User: The target is a ribbon-helix-helix domain-containing protein from Alphaproteobacteria: MQDVPSHKAASPTPASIIKHSVTIAGHATSISLESAFWDALKEIAEARTLSVAALIAEIDAARVESSPSRKNLSSAIRVYILRTVRK
The starting binder is a nanobody, numbered sequentially along its chain: EVQLVESGGGTVQPGGSLRLSCEVSGTISNVLARGWDRQAPGKQRELVATIMSSGLAFYADSVKGRFAISRDKDKNTVYLEMNNLKPEDTAVYYCDVLTYNPATGRFVPSWGQGTQVTVSS

Co-folded model of the target and the binder:
Amino acid sequence: MQDVPSHKAASPTPASIIKHSVTIAGHATSISLESAFWDALKEIAEARTLSVAALIAEIDAARVESSPSRKNLSSAIRVYILRTVRK
Amino acid sequence: EVQLVESGGGTVQPGGSLRLSCEVSGTISNVLARGWDRQAPGKQRELVATIMSSGLAFYADSVKGRFAISRDKDKNTVYLEMNNLKPEDTAVYYCDVLTYNPATGRFVPSWGQGTQVTVSS
Repeated sequence: MQDVPSHKAASPTPASIIKHSVTIAGHATSISLESAFWDALKEIAEARTLSVAALIAEIDAARVESSPSRKNLSSAIRVYILRTVRK
Repeated sequence: EVQLVESGGGTVQPGGSLRLSCEVSGTISNVLARGWDRQAPGKQRELVATIMSSGLAFYADSVKGRFAISRDKDKNTVYLEMNNLKPEDTAVYYCDVLTYNPATGRFVPSWGQGTQVTVSS
């Protein structure tokens, strides 16, 4: 007798890494963040009447003054979100 | 509900080392980040170190190269190794956990009671 495995509809976990390409100052930039952090960016951007790309550009500009490596942008976004949600 | 208990604080000389521990218990589903904040007298609480569920760690600029965050997944414990301590590191250190509820879209921060670290000569 064979059991047919049932697949539960998989919900993304908050910690699932999601990769998006975002255009910043005319350059496509690949950003990988947790699903929950993408959700937080969307909410923050909407509340500030910004696109997500514009919000990320703002974070990148503030970061570049102190740390010019683009490899650190995802972490700068994480710090921004953590500081925002922990208020 | 998440319960957080810090230990390992104390008084050390400049240049010294301490290792903080935080035992995490209770309901720990949907944990996004674990970490350490600190608050010196008369100052705002600041992020010190964070470790994501993926294992990615990041730090405040003031502690980079001196502090290392890690976790023991089996024991549900978060550690902060603090080396080359300076008087400006004097603060109450709080373990923190950030959970996320995808049904409501809400982040839920939790903190421990804190452990005192004093660096003085």
Where does it sit?

Advisor: Mainly against the target's helices, covering A36, F37 and A40 and the stretch from R78 to R86, with loop residue P14 alongside. Every structure and binding effect described here is a computational prediction, not a measurement. Each variant is built on and compared with the best design so far, the incumbent.

User: The binder's F58, in CDR2, rests on the target's R78, V79 and L82. Its F107, in CDR3, covers A36, F37, A40 and V85. After F58→E and F107→I, how well does it bind?

Advisor: Probably better than before, and both substitutions carry forward. E58 forms a salt bridge with the target's R78 and a hydrogen bond to S75, while I107 keeps A36, F37 and V85. The new polar pairing is a plausible cause, but neither substitution is isolated.

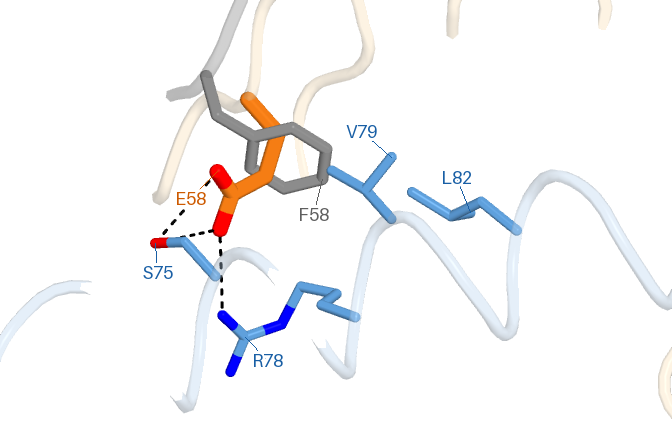
F58→E beside the target's S75, R78, V79 and L82, with the old side chain gray, the new one orange and target residues blue. Only one of the repeated predictions is pictured each time, with dashes for its possible hydrogen bonds; some don't hold up in repeat predictions, and the text doesn't count them.

User: In CDR3, L98 grazes the target's L82, V85 and R86, and R106 forms a salt bridge with E43. By your best estimate, does L98→I with R106→I strengthen, weaken or preserve binding?

Advisor: Weakens it greatly, by this estimate. I98 meets the target's L82, but I106 has no steady partner. Losing the charge pair could be responsible, as could the altered branching at 98.

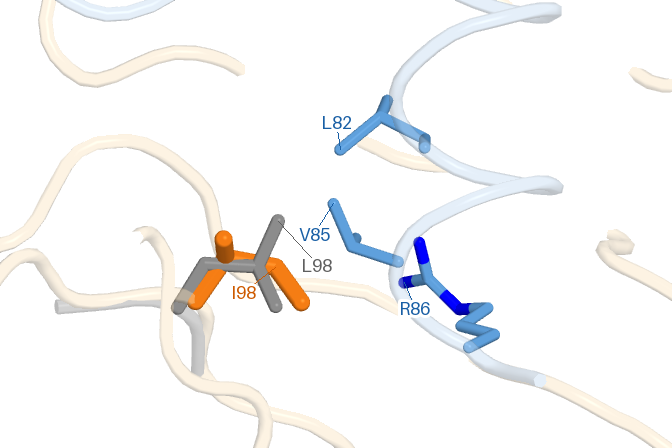
L98→I with the target's L82, V85 and R86.

User: D96, in CDR3, makes a salt bridge with the target's R86. How's binding affected by D96→N?

Advisor: Positively, in the prediction, so this becomes the incumbent. N96 hydrogen-bonds to R86, and the binder's R45 reaches that residue's backbone. The binder's D37 already pairs with R86, so a second acid may cost more to bury than it returns.

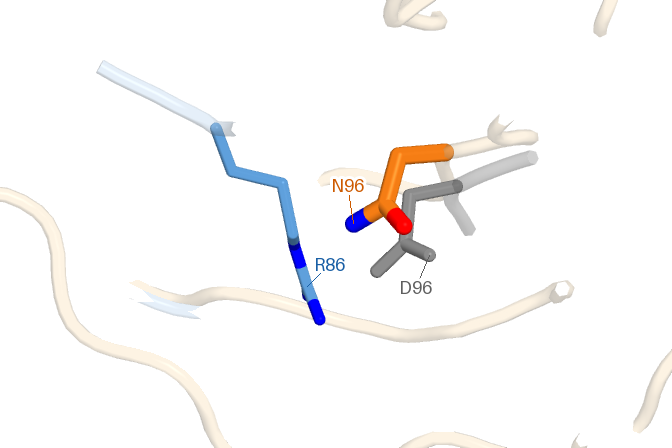
D96→N with the target's R86.

User: Also in CDR3, G105 brushes the target's E43 and P109 brushes V85. Is the variant with G105→P and P109→F expected to keep, gain or lose binding?

Advisor: Likely to keep it, and the incumbent stays. F109 lies against the target's V85 and R86, while P105 makes no lasting contact. The binder's L98 loses R86 and I107 loses F37, so gains and losses may cancel.

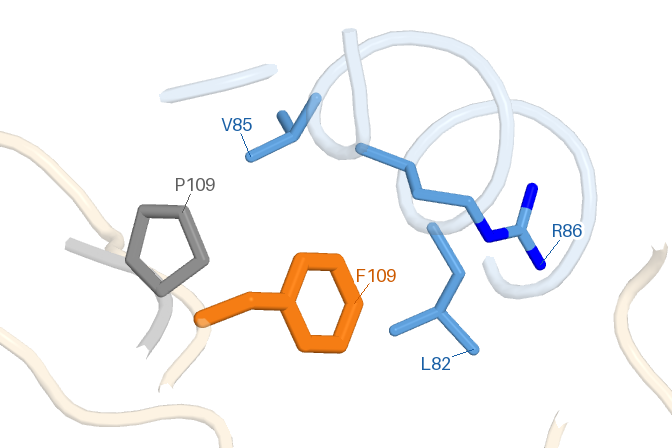
P109→F with the target's L82, V85 and R86.

User: T50, in CDR2, touches the target's L82 and hydrogen-bonds to R86. Does T50→Y favour binding or disfavour it?

Advisor: Favours it, as modelled, and Y50 joins the incumbent. The tyrosine lies against both L82 and R86, and the binder's D37 and P109 also close in on R86. A broad ring probably fills the space between leucine and arginine well enough to outweigh the lost hydrogen bond.

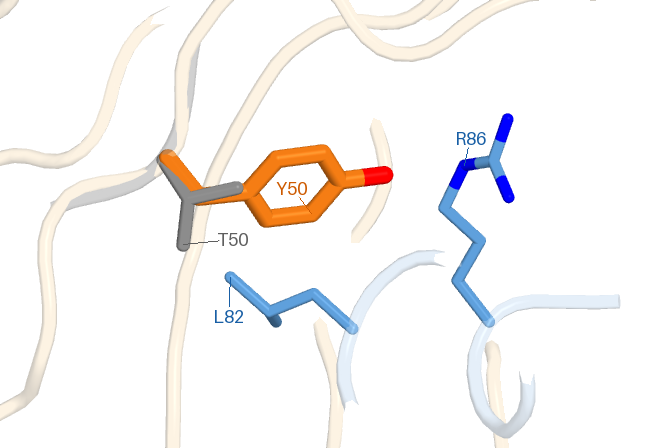
T50→Y with the target's L82 and R86.

User: L32, in CDR1, nestles among the target's P14, A15, A36 and F37. After L32→G, how well does the nanobody bind?

Advisor: Probably far less well than before. The variant cannot be placed on the target with confidence, so its contacts are unknown. Glycine removes a side chain from a nonpolar patch and loosens the backbone, which suggests that leucine is an anchor.

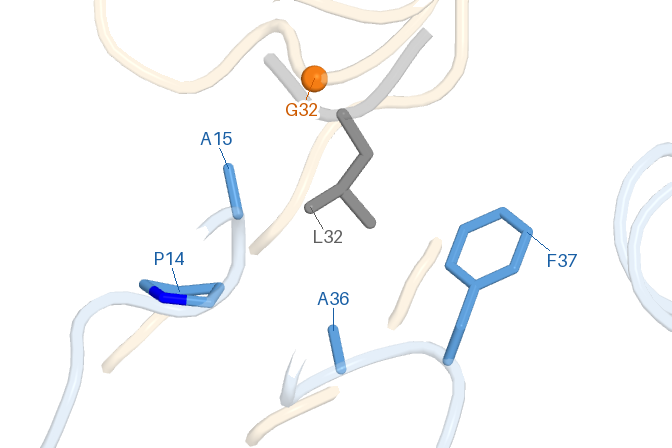
L32→G, laid onto the earlier design's pose, with the target's P14, A15, A36 and F37.

User: The binder's Y50 spans the target's L82 and R86. Would you estimate that Y50→M strengthens, weakens or preserves binding?

Advisor: Weakens it, by this estimate. Methionine reaches both residues, although the binder's D37 fits less closely against R86. Reach alone seems insufficient, and a flat, rigid ring may support this region better than a flexible chain.

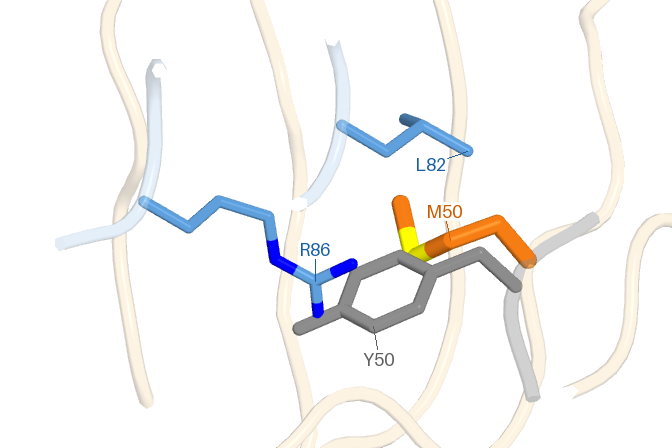
Y50→M with the target's L82 and R86.

User: Along with Y50 on the target's L82 and R86, the binder has L98 against R86. How's binding affected by Y50→T with L98→A?

Advisor: Very negatively, in the prediction. T50 holds only L82, which A98 scarcely reaches, and the binder's E58 loses close contact with R78 and L82. Shrinking both side chains probably leaves this helix poorly covered, though this variant cannot divide the blame.

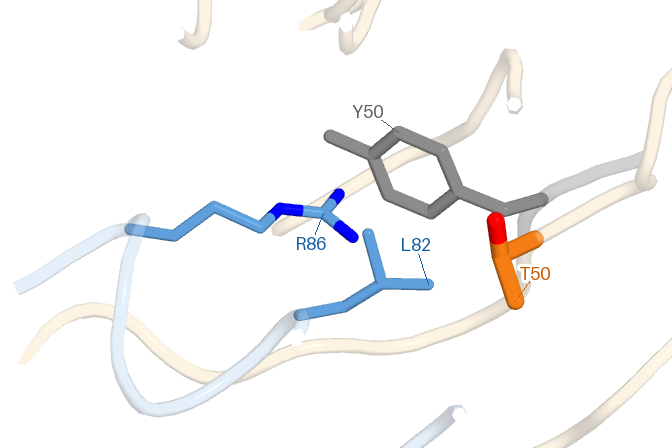
Y50→T with the target's L82 and R86.

User: P109 in the binder now rests against the target's R86. Should P109→V keep, gain or lose binding?

Advisor: It is likely to lose binding. Valine only skims V85 and R86, while the binder's L98 loses R86 and I107 loses A36. Proline is apparently not essential, given the variant containing F109, but valine may fit this surface less well than either ring.

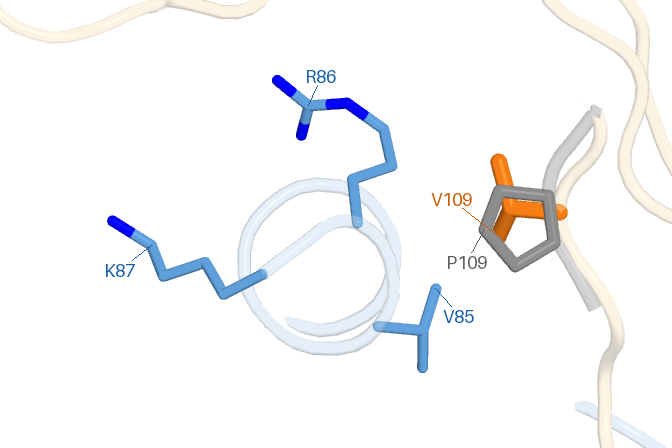
P109→V with the target's V85, R86 and K87.

User: A103, in CDR3, has no steady contact with the target. Does A103→H favour binding or disfavour it?

Advisor: Neither, it seems from the prediction, so A103 stays. Histidine finds no partner either, which suggests that this position lies outside the interface.

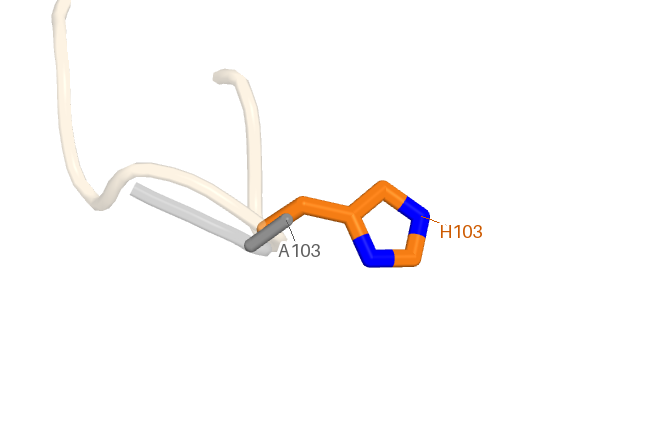
A103→H, with no target residue close enough to draw.

User: Take Y50, on the target's L82 and R86, together with the unengaged A103. After Y50→T and A103→H, how well does the nanobody bind?

Advisor: Probably less well than before. T50 keeps L82 but lacks the ring's contact with R86, and H103 remains unengaged. Since A103→H alone changes little, losing the tyrosine is the likely cause.

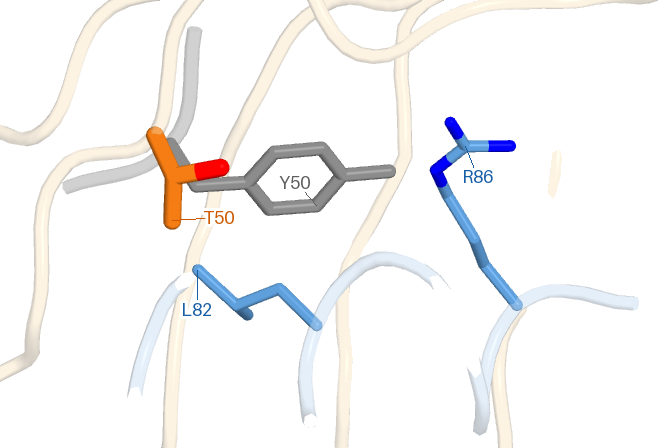
Y50→T with the target's L82 and R86.

User: Y100, in CDR3, lies against the target's P14 and A36. What is your estimate for Y100→F: stronger, weaker or preserved binding?

Advisor: Preserved, by this estimate, and the incumbent keeps Y100. Phenylalanine meets the same residues, so the hydroxyl appears dispensable against these nonpolar neighbours.

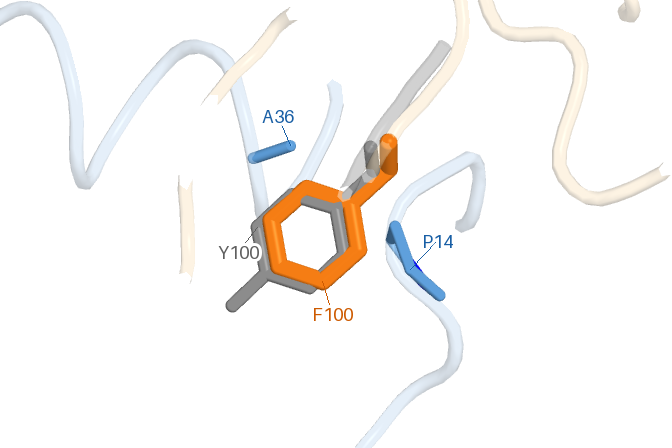
Y100→F with the target's P14 and A36.

User: The binder's L98 touches the target's R86, while A103 touches nothing steadily. How's binding affected by L98→A with A103→H?

Advisor: Very negatively, as computed. A98 only grazes the target's L82, and H103 has no partner. The binder's E58 slips from R78 and L82, and I107 trades A36 for A40. With A103→H neutral alone, L98→A is the probable cause: leucine's bulk may seat the surrounding interface despite its modest direct contact.

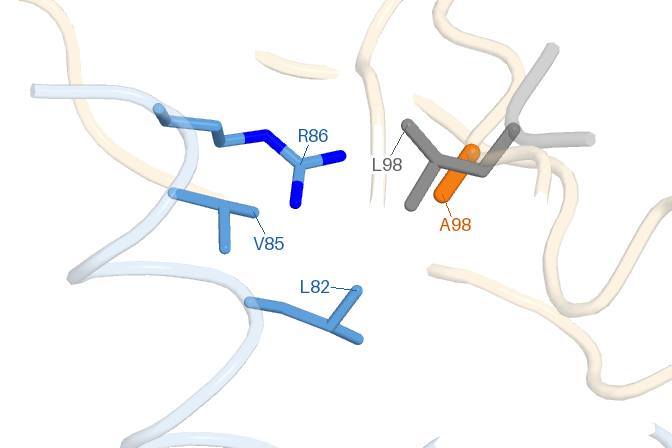
L98→A with the target's L82, V85 and R86.

User: The binder's E58 pairs with the target's R78, hydrogen-bonds to S75 and touches V79 and L82. I107 covers A36, F37 and V85. Is E58→F with I107→Y expected to keep, gain or lose binding?

Advisor: Likely to lose a great deal. F58 rests on R78, V79 and L82 without the salt bridge or hydrogen bond. Y107 hydrogen-bonds to the backbone of A36 and A40 and keeps V85, but leaves F37. Lost charge pairing at 58 or excess bulk at 107 could explain it, and the two remain unseparated.

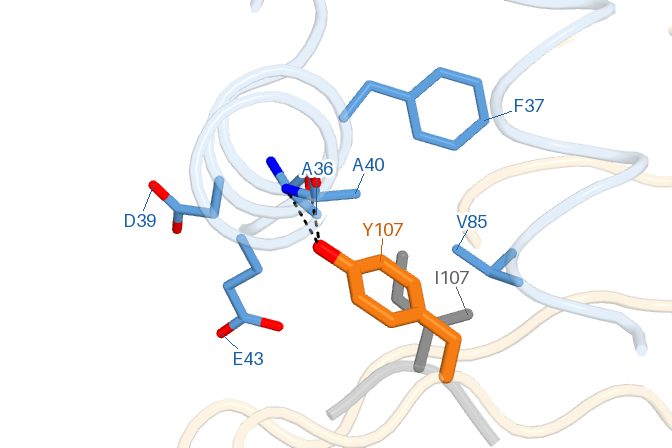
I107→Y with the target's A36, F37, D39, A40, E43 and V85.

User: Back at the binder's Y50, against the target's L82 and R86, does Y50→V favour binding or disfavour it?

Advisor: Disfavours it, as modelled. Valine touches only L82, and the binder's D37 and P109 sit less snugly against R86. Like threonine, it is probably too short to stand in for the ring.

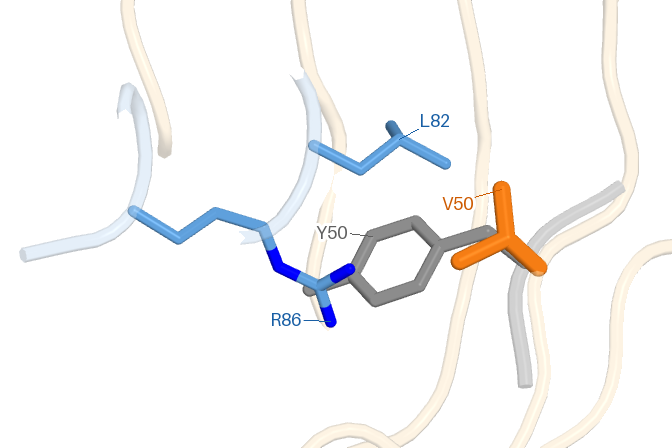
Y50→V with the target's L82 and R86.

User: In the incumbent, N96 only just reaches the target's R86. After N96→Q, how well does the nanobody bind?

Advisor: Probably less well than before. Glutamine presses against R86, but the binder's L98, P109 and W111 all lose their contact with it. The longer amide may displace the arginine from its other partners.

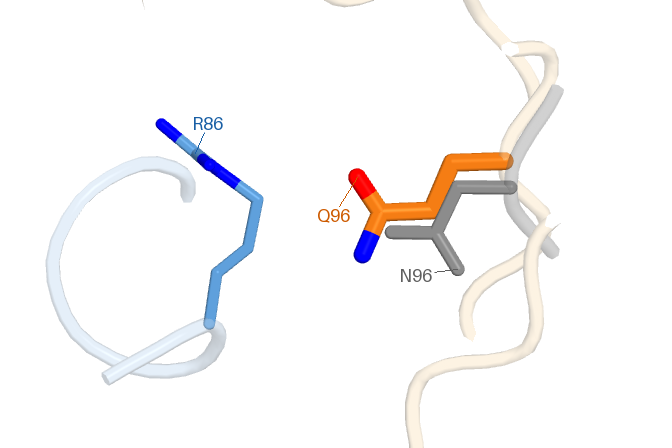
N96→Q with the target's R86.

User: S53, in CDR2, lightly touches the target's A15. Would you estimate that S53→E strengthens, weakens or preserves binding?

Advisor: Preserves it, by this estimate, so S53 stays. Glutamate lies against A15, but alanine offers no partner for its charge, and the added contact seems to count for little.

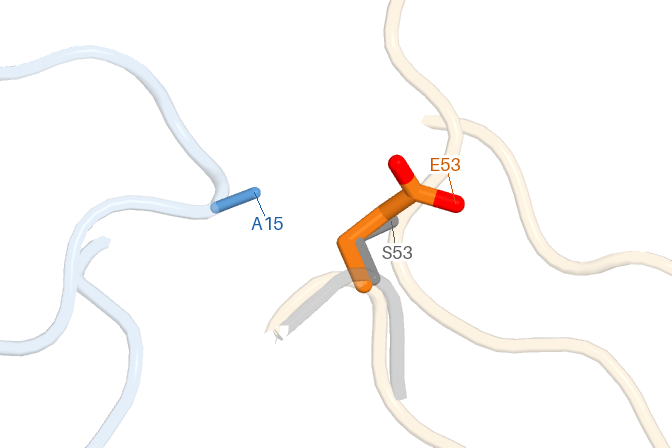
S53→E with the target's A15.

User: Which design is best overall?

Advisor: The incumbent carrying T50→Y, F58→E, D96→N and F107→I, which has a confidently modelled interface and is predicted to bind far better than the starting nanobody: EVQLVESGGGTVQPGGSLRLSCEVSGTISNVLARGWDRQAPGKQRELVAYIMSSGLAEYADSVKGRFAISRDKDKNTVYLEMNNLKPEDTAVYYCNVLTYNPATGRIVPSWGQGTQVTVSS

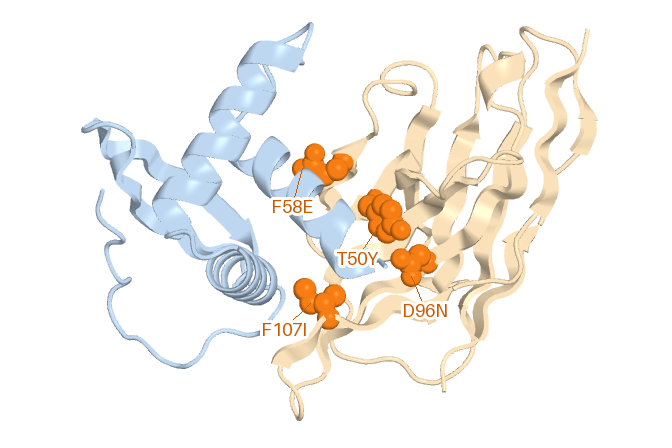
The final complex, with the target pale blue, the binder pale orange and side chains that differ from the start as orange spheres.

User: What does this target want from a binder?

Advisor: The predictions favour nonpolar cover for the target's P14, A15, A36 and F37, supplied by the binder's L32 and a ring at 100, either tyrosine or phenylalanine. Around the target's L82 and R86, they favour tyrosine at 50, leucine at 98 and a small neutral amide at 96. The binder's D37 supplies the salt bridge to R86, with L47, P109 and W111 close around it.

The best design also sets E58 against the target's S75 and R78, I107 against A36, F37 and V85, and R106 against E43, although those positions only ever change alongside another. Binder positions 53 and 103 look tolerant, with little to gain from the substitutions tried.

The predictions argue against stripping the side chain from 32, shrinking 98, replacing the ring at 50 with a short or flexible side chain, and putting valine at 109. At 96, they favour avoiding both a second acid and a longer amide beside the target's R86.